The target is ATP synthase subunit delta from Bacilli.

Target sequence: MSETVVANRYAEALFELGQEKHILDKFVEEFTVVREVFQTEEQFVKFLTYPGINNDKKKELIEAAFKGCQKDVINTVKLLVERHHTVNVPIIIDHFIQLVNDSKGIAEATVYSVRELSSDELLKVKQSFTKRLKKEKIHITNIVDPSIMGGIKIRVGNTIYDGSISNKLKRFERNIVTANI

Starting minibinder sequence: MSEEEERELEEFMEEFIDELIRELRASEDDNPAAARRHAKRIARALSEYEAIVEWLREFFREEEEQ

Co-folded model of the target and the binder:
């Protein structure tokens, strides 16, 4: 049905496989590289989605590109491309890493801000959210997003804590339109 | 382009990809981090392939017009 449901199914299968084989840490390491490639190498991803190239040739390129990775990692990428989930590979890996972090009590958080946060500012955000979420560790990534206009937005898994000025203005605008009836 | 010319371009594409795969398999970079380099190499090769194909299509078009 939705791409999120499909991504969860693949991520759960990967998590179960990694647990059975006792290689979750290796999976996280290798799938992190796979995610980076699929996020940054636009022409590589474009090629894998091109219908004019047969799947066997796509699989050979995948084997060549990821030849240093474990067979299960390579086979997962092949399967996702064969099933036409090439664009969803990063999302699937995000969900998988979240499952691994949940099993270890680690939270992953993305902080969106108008300008790059200093190390001191990031530490304060990290400390505040570690306490709030009652986690042992929080891994923070800061992404600059000028469209929020000010404040910060924090994503933790599927939950968004949106303290941005742009969101506050949209809520205010919506309330004014409704009140003027 | 004719069906024969399209077949020739498809054969060229297959050979180009096969040569690229052989190059990557022969590389001694056999670790997960090397995937970044291999993917960049593939992406560059595909951009080069697209340029060659565009040149060949222009060449075949000019022949037909004569």
């Amino acid at each position: 049905m939705s791409e999120t449901v499909v991504a969860n199914r693949y991520a759960e299968a990967l998590f179960e496989l990694g647990q059975e084989k006792h290689i979750l840490d290796k999976f996280v390491e290798e799938f992190t590289v796979v995610r980076e490639v699929f996020q940054t190498e636009e022409q590589f991803v474009k090629f894998l989605t091109y219908p004019g190239i047969n799947n066997d040739k796509k699989k050979e390129l995948i084997e060549a590109a990821f030849k240093g990775c474990q067979k299960d990692v390579i086979n997962t990428v092949k399967l996702l491309v064969e099933r036409h989930h090439t664009v969803n590979v990063p999302i699937i890996i995000d969900h998988f890493i979240q499952l691994v972090n949940d099993s270890k009590g680690i939270a992953e958080a993305t902080v969106y801000s108008v300008r790059e946060l200093s190390s001191d500012e990031l530490l304060k955000v990290k400390q505040s959210f570690t306490k709030r979420l009652k986690k042992e560790k929080i891994h923070i990534t800061n992404i600059v997003d000028p469209s929020i206009m000010g404040g910060i937005k924090i994503r933790v898994g599927n939950t968004i804590y949106d303290g941005s000025i742009s969101n506050k203005l949209k809520r205010f605008e919506r309330n004014i339109v409704t009140a003027n009836i | 382009m004719s069906e024969e010319e399209e077949r020739e371009l498809e054969e060229f594409m297959e050979e180009f990809i096969d040569e690229l795969i052989r190059e990557l398999r022969a590389s001694e970079d056999d670790n997960p981090a090397a995937a970044r380099r291999h993917a960049k190499r593939i992406a560059r090769a595909l951009s080069e392939y697209e340029a060659i194909v565009e040149w060949l299509r222009e060449f075949f078009r000019e022949e037909e017009e004569q």

All structures and effects on binding described here are computed predictions, not measurements.

The first variant, A35I/V53E, changes the binder's second helix, where Ala35 rests against target Phe66 and Val53 makes no lasting contact. Predicted affinity for the target improves greatly. Ile35 keeps Phe66 and also reaches the target's Val33 and Cys69, while Glu53 forms a hydrogen bond with target Tyr50. The larger branched side chain probably fills a hydrophobic patch that alanine leaves open, and the carboxylate suits a tyrosine hydroxyl, although their contributions cannot be separated. This variant becomes the current lead.

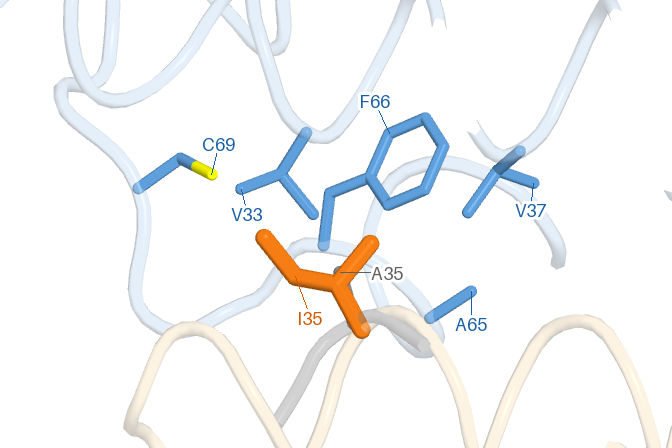
A35I, with the old side chain in gray, the new one in orange, and target Val33, Val37, Ala65, Phe66 and Cys69 in blue. The close-ups each come from a single predicted structure, whose polar contacts are dashed; the text follows the consensus of the predictions, so the two can differ.

R25L/L46F alters both helices. Arg25, in the first, forms a salt bridge with target Glu60 and a backbone hydrogen bond to Lys67, while Leu46, in the second, contacts the target's Gln43, Lys46, Phe47 and Tyr50. After these mutations, the binder shows a predicted gain in affinity over the current lead. Leu25 gives up the salt bridge, keeps the backbone bond and lies against target Ala64. Phe46 leaves Gln43 but retains the other partners, and its ring plausibly suits their aromatic surface. Either mutation could be responsible, and both are carried forward.

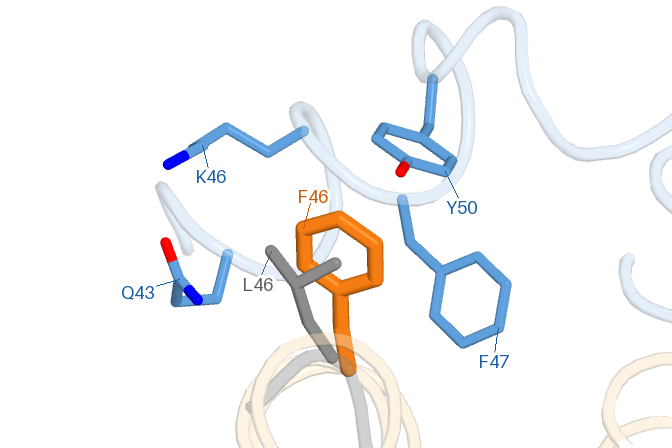
L46F beside target Gln43, Lys46, Phe47 and Tyr50.

H38R replaces a second-helix histidine that sits against target Ala65 and hydrogen bonds to its backbone. Swapping in arginine is expected to make the design a stronger binder. Arg38 bonds to the target backbone at Ala64, Ala65 and Lys67, and binder Asp30 gains a salt bridge with Lys67. The target's helix ends here, leaving carbonyl groups exposed, and a long, positively charged hydrogen bond donor is probably well suited to capping them. The mutation joins the current lead.

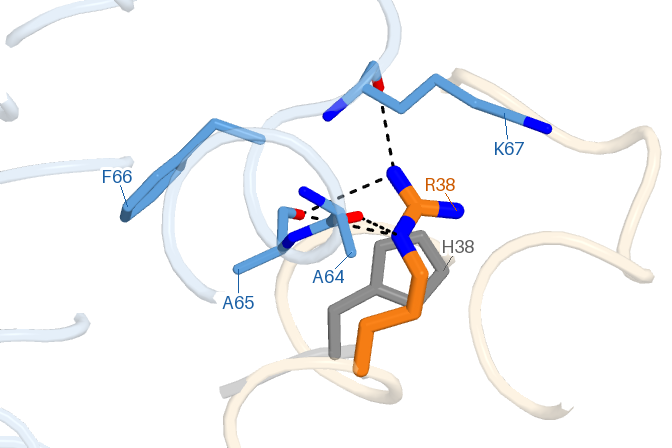
H38R beside target Ala64, Ala65, Phe66 and Lys67.

In E14Q/S47E, the original residues are peripheral: Glu14 of the first helix grazes target Asn54, and Ser47 of the second grazes target Gln43. The variant's computed affinity is essentially maintained. Gln14 brushes Asn54 and Lys57, and Glu47 settles against Gln43. Such exposed polar contacts probably offer little that water does not, and neither mutation is kept.

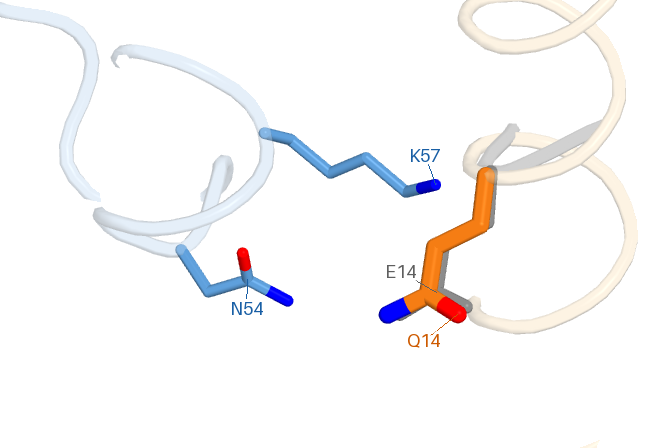
E14Q near target Asn54 and Lys57.

A43S adds a hydroxyl to a second-helix alanine nestled against the target's Gln43 and Phe44. The predicted outcome for engagement of the target is no appreciable change. Ser43 hydrogen bonds to target Glu41 and the backbone of Phe44, while binder Ile42 loses contact with target Leu61. The new bonds may only repay the cost of stripping water from the hydroxyl. Ala43 stays.

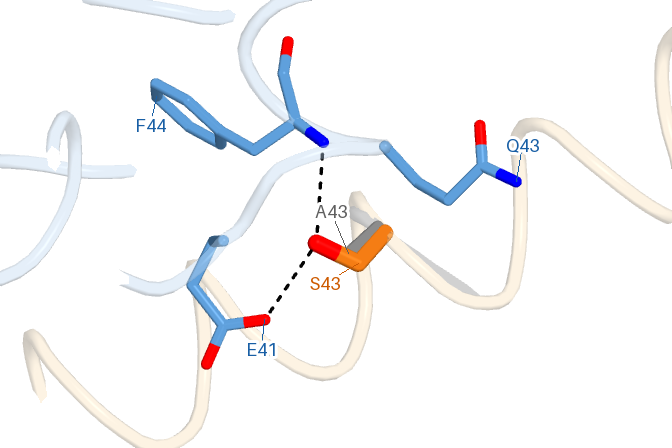
A43S among target Glu41, Gln43 and Phe44.

Y49M removes a second-helix aromatic ring that lies against the target's Phe47, Tyr50 and Ile53. Modelled affinity for the target worsens. Met49 still touches Phe47 and Tyr50 but misses Ile53, and new hydrogen bonds from binder Ser47 and Glu50 to target Gln43 do not make up the difference. A broad, rigid ring probably covers this patch better than a flexible chain, so the current lead retains Tyr49.

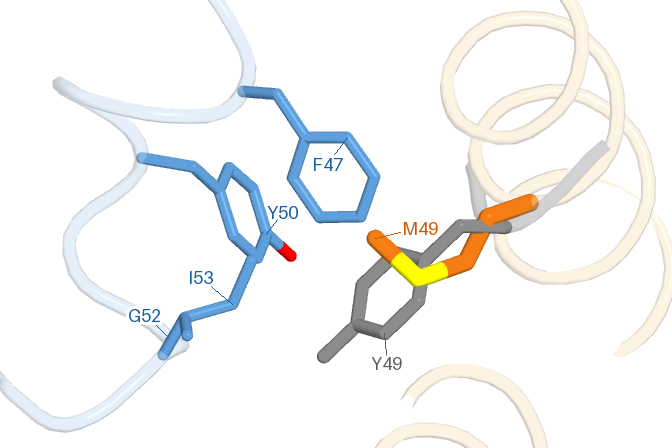
Y49M with target Phe47, Tyr50, Gly52 and Ile53.

E14Q/I21V changes the first helix at Glu14, which lightly touches target Asn54, and at Ile21, which contacts target Glu60 and Leu61. After these mutations, the binder's predicted affinity is on a par with that of the current lead. Gln14 leans on target Lys57, and Val21 keeps the same partners as isoleucine, suggesting that the extra carbon is dispensable. The pair is not adopted.

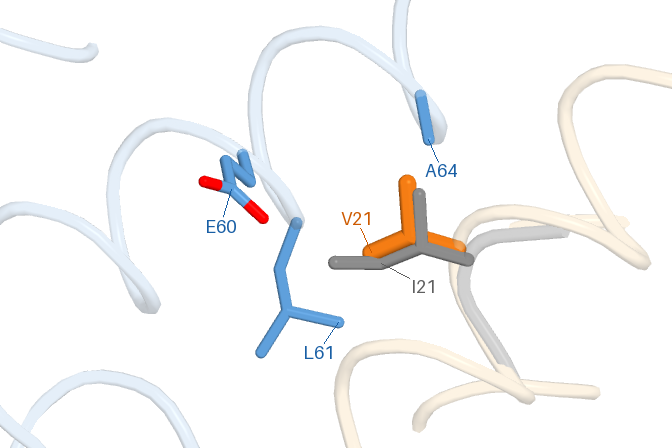
I21V facing target Glu60, Leu61 and Ala64.

R38Y/F46L replaces the arginine that bonds to the target backbone at Ala64, Ala65 and Lys67, together with the phenylalanine against target Lys46, Phe47 and Tyr50. Swapping in this pair leaves a far weaker predicted binder. The complex cannot be modelled reliably, so its contacts are unknown. Because earlier designs bind in the models with Leu46, suspicion falls mainly on Tyr38, whose bulky neutral ring is unlikely to reproduce arginine's bonds. Neither mutation is tested alone, however, and both are discarded.

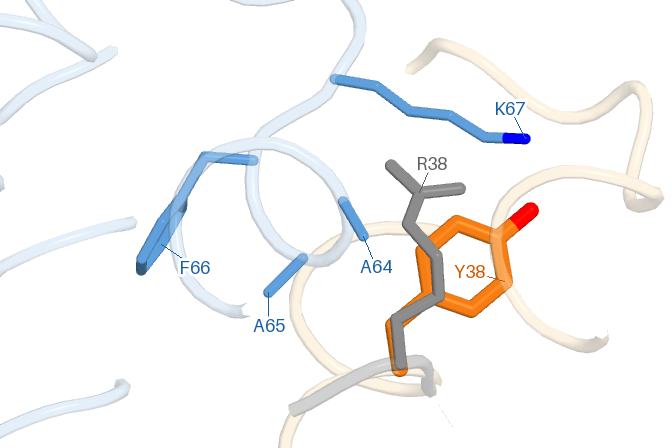
R38Y at the site formed by target Ala64, Ala65, Phe66 and Lys67.

E4K/I21V/L25M/E50L combines changes across the binder. In the first helix, Glu4 has no stable target contact, Ile21 meets target Glu60 and Leu61, and Leu25 meets Ala64. In the second, Glu50 only skims target Gln43. This variant's predicted affinity increases. Lys4 remains out of contact and Val21 keeps the same neighbors, but Met25 extends to target Lys67 as well as Ala64, and Leu50 lies against target Tyr50. Added nonpolar contact at positions 25 and 50 is a reasonable explanation, although no mutation is isolated. All four pass into the current lead.

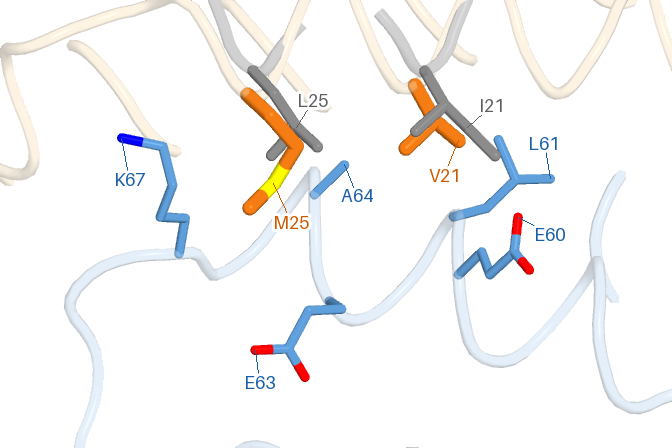
I21V and L25M along target Glu60, Leu61, Glu63, Ala64 and Lys67.

E14Q is next made alone in this background, where Glu14 hydrogen bonds to target Asn54 and rests against Lys57. The computed outcome for target engagement is essentially no change. Gln14 keeps the Lys57 contact but loses the hydrogen bond, which suggests that neither that bond nor the negative charge contributes much. Glu14 is retained.

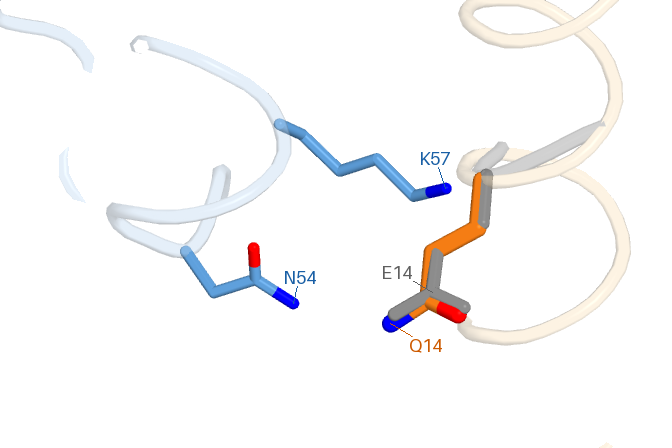
E14Q alongside target Asn54 and Lys57.

A43S/S47E revisits Ala43, which contacts the target's Gln43 and Phe44, and Ser47, which now has no persistent partner. Predicted affinity for the target holds steady. Ser43 again bonds to target Glu41 and the Phe44 backbone, Glu47 touches Gln43, and binder Ile42 again loses target Leu61. Polar gains seem to be small or offset by lost packing, and the current lead stands.

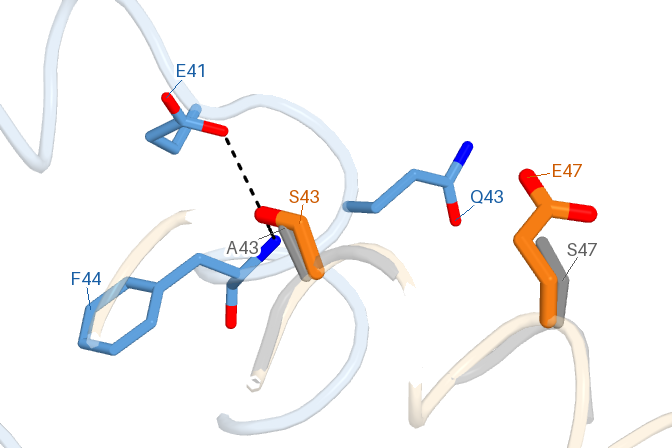
A43S and S47E near target Glu41, Gln43 and Phe44.

V21F/I35M/R36N/F46V alters several interface residues at once. Val21 contacts the target's Glu60 and Leu61, Ile35 its Val33 and Phe66, and Phe46 its Lys46, Phe47 and Tyr50, while Arg36 forms a salt bridge with target Glu36. After these mutations, the binder shows a large predicted loss in affinity relative to the current lead. No dependable binding arrangement emerges. Phe21 may crowd a site that accepts smaller branched residues, Met35 may fit less snugly, Asn36 cannot form a salt bridge, and Val46 may fall short of the aromatic patch. The loss cannot be assigned to any one of them, and none is kept.

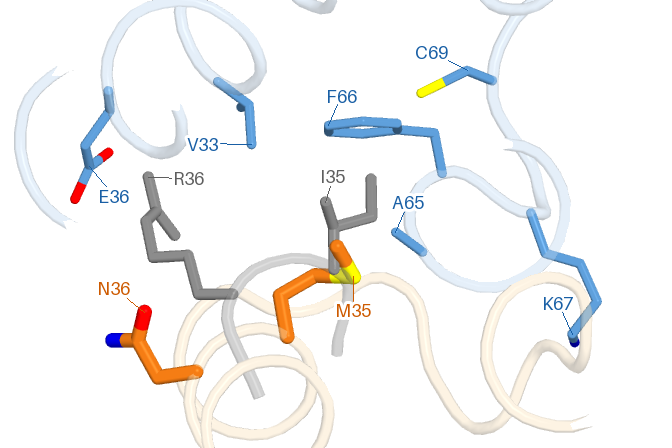
I35M and R36N, laid onto the earlier design's pose, with target Val33, Glu36, Ala65, Phe66, Lys67 and Cys69.

M13S shortens a first-helix methionine that has no consistent target contact in the current lead. Swapping in serine is expected to leave an about equally good binder. Ser13 makes only glancing contact with target Gly52 and Ile53, so the position appears to lie outside the working interface. Met13 remains.

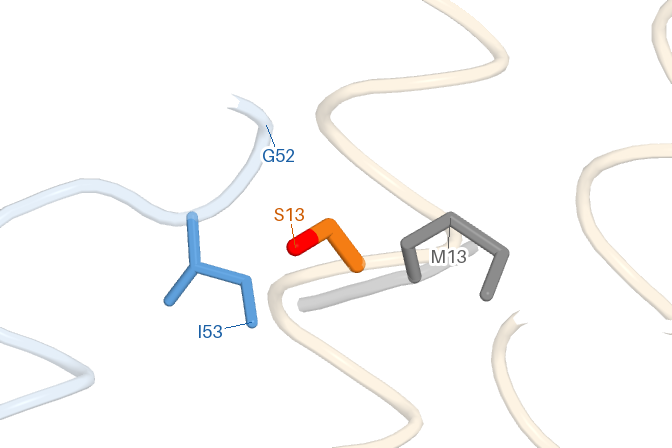
M13S near target Gly52 and Ile53.

S47E, taken alone, puts a charge on the second helix where serine makes no lasting target contact. The variant's predicted affinity is about the same. Glu47 just reaches target Gln43 and probably stays mostly in solvent, in keeping with the earlier variants that contain it. It is not carried forward.

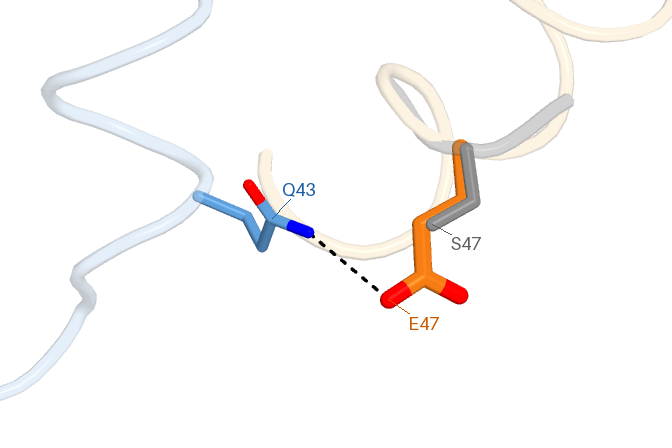
S47E next to target Gln43.

D30E/A43P changes the loop between the binder's helices, where Asp30 contacts target Lys67 and Gly68 and forms a salt bridge with the lysine, along with Ala43, which sits against target Gln43 and Phe44. The predicted outcome for engagement of the target is a large loss. Glu30 keeps its neighbors but not the salt bridge, and Pro43 touches only Gln43. Binder Ala39 also loses Phe44, and Arg38 no longer rests on Lys67. Proline lacks the amide hydrogen needed within a helix and may distort this one, though the lost salt bridge could also matter. Both mutations are dropped.

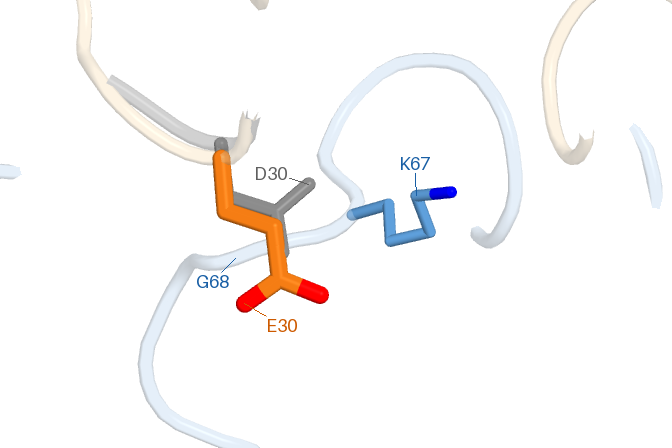
D30E beside target Lys67 and Gly68.

A39V enlarges a second-helix alanine facing target Val37 and Phe44. Computed affinity for the target is roughly maintained. Val39 additionally touches the target's Glu41 and Phe66, so the wider contact brings no evident benefit, perhaps because valine is less favorable in a helix. The current lead keeps Ala39.

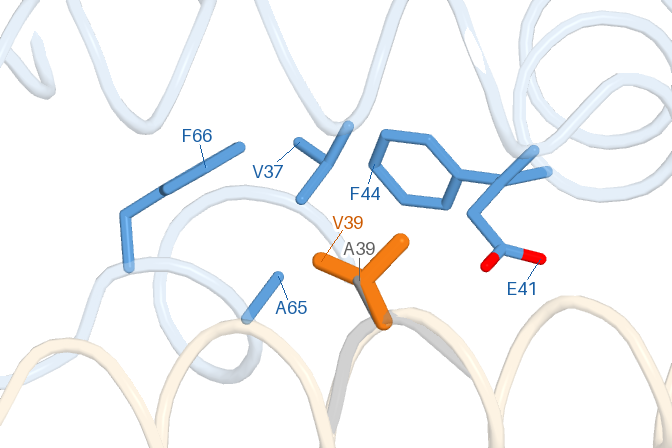
A39V among target Val37, Glu41, Phe44, Ala65 and Phe66.

E14Q/K40R involves Glu14, with its contacts to target Asn54 and Lys57, and second-helix Lys40, which forms a salt bridge with target Glu41. After these mutations, predicted affinity is level with that of the current lead. Gln14 again loses the Asn54 hydrogen bond, while Arg40 preserves the salt bridge and lies closer against Glu41. Either positive side chain appears adequate, and the pair is set aside.

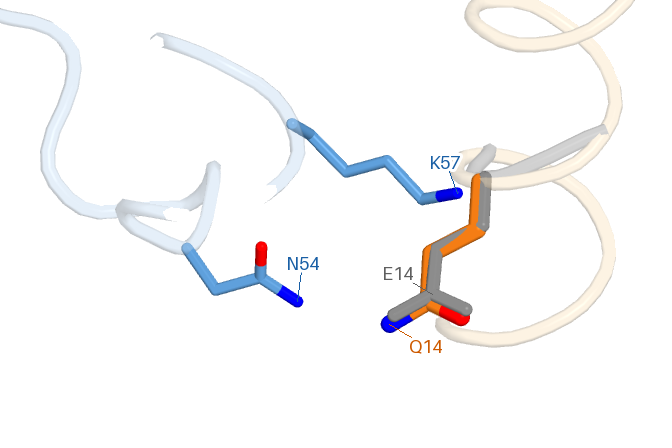
E14Q with target Asn54 and Lys57.

P32Q/A39G replaces Pro32, which touches target Val33 from the start of the second helix, and Ala39, which contacts target Val37 and Phe44. Swapping in these residues leaves a binder of similar predicted strength. Gln32 maintains the Val33 contact, whereas Gly39 only brushes Val37, Glu41 and Phe44. Together with A39V, this suggests that position 39 tolerates a range of small residues. Neither mutation is adopted.

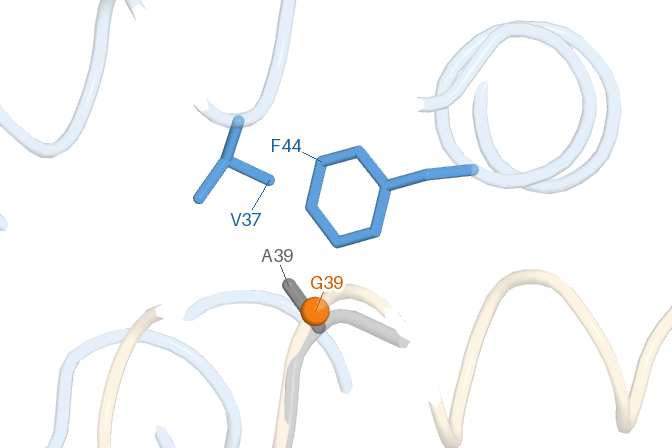
A39G opposite target Val37 and Phe44.

The best design overall is the lead established by E4K/I21V/L25M/E50L. It differs from the starting sequence by E4K/I21V/R25M/A35I/H38R/L46F/E50L/V53E and is predicted to bind far better, with a confidently modelled interface.

Final sequence: MSEKEERELEEFMEEFIDELVRELMASEDDNPAAIRRRAKRIARAFSEYLAIEEWLREFFREEEEQ

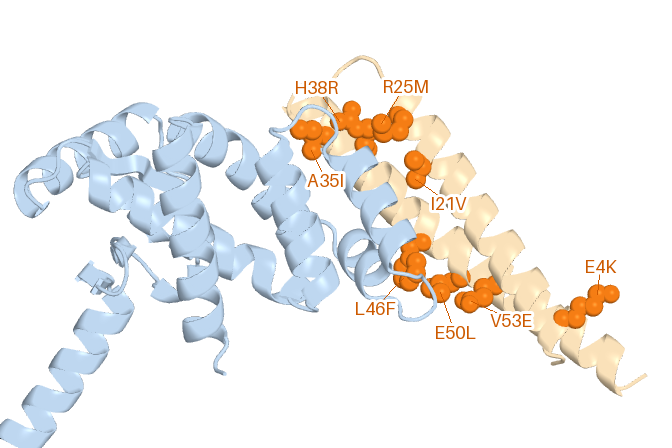
The whole final complex, with the target in pale blue, the binder in pale orange, and side chains that differ from the start as orange spheres.

The predictions favor a binder that covers this target's hydrophobic surface and anchors itself at the helix end near Lys67. The target's Phe47, Tyr50 and Ile53 are best served by aromatic binder residues at 46 and 49, with Leu50 and a hydrogen-bonding Glu53 alongside. Its Val33 and Phe66 suit a branched hydrophobe such as Ile35. The binder's Ile17, Leu20, Val21 and Ile42 cover target Leu61, and Leu24 and Met25 cover Ala64. Of these preferences, Tyr49 has the most direct support, since the others rest on combined mutations or on contacts alone.

The clearest polar preference is for Arg38, which bonds to the target backbone at Ala64, Ala65 and Lys67. The favored design also pairs binder Asp30 with target Lys67, Asp18 with Lys57, Arg36 with Glu36 and Lys40 with Glu41. The substitutions tried at binder positions 13, 14, 32, 39, 40 and 47 make little predicted difference, as does serine at 43, so extra contacts do not by themselves improve a design. The models argue against removing the ring at 49 and, less directly, against proline at 43, tyrosine at 38, or combining a bulky residue at 21 with a small one at 46.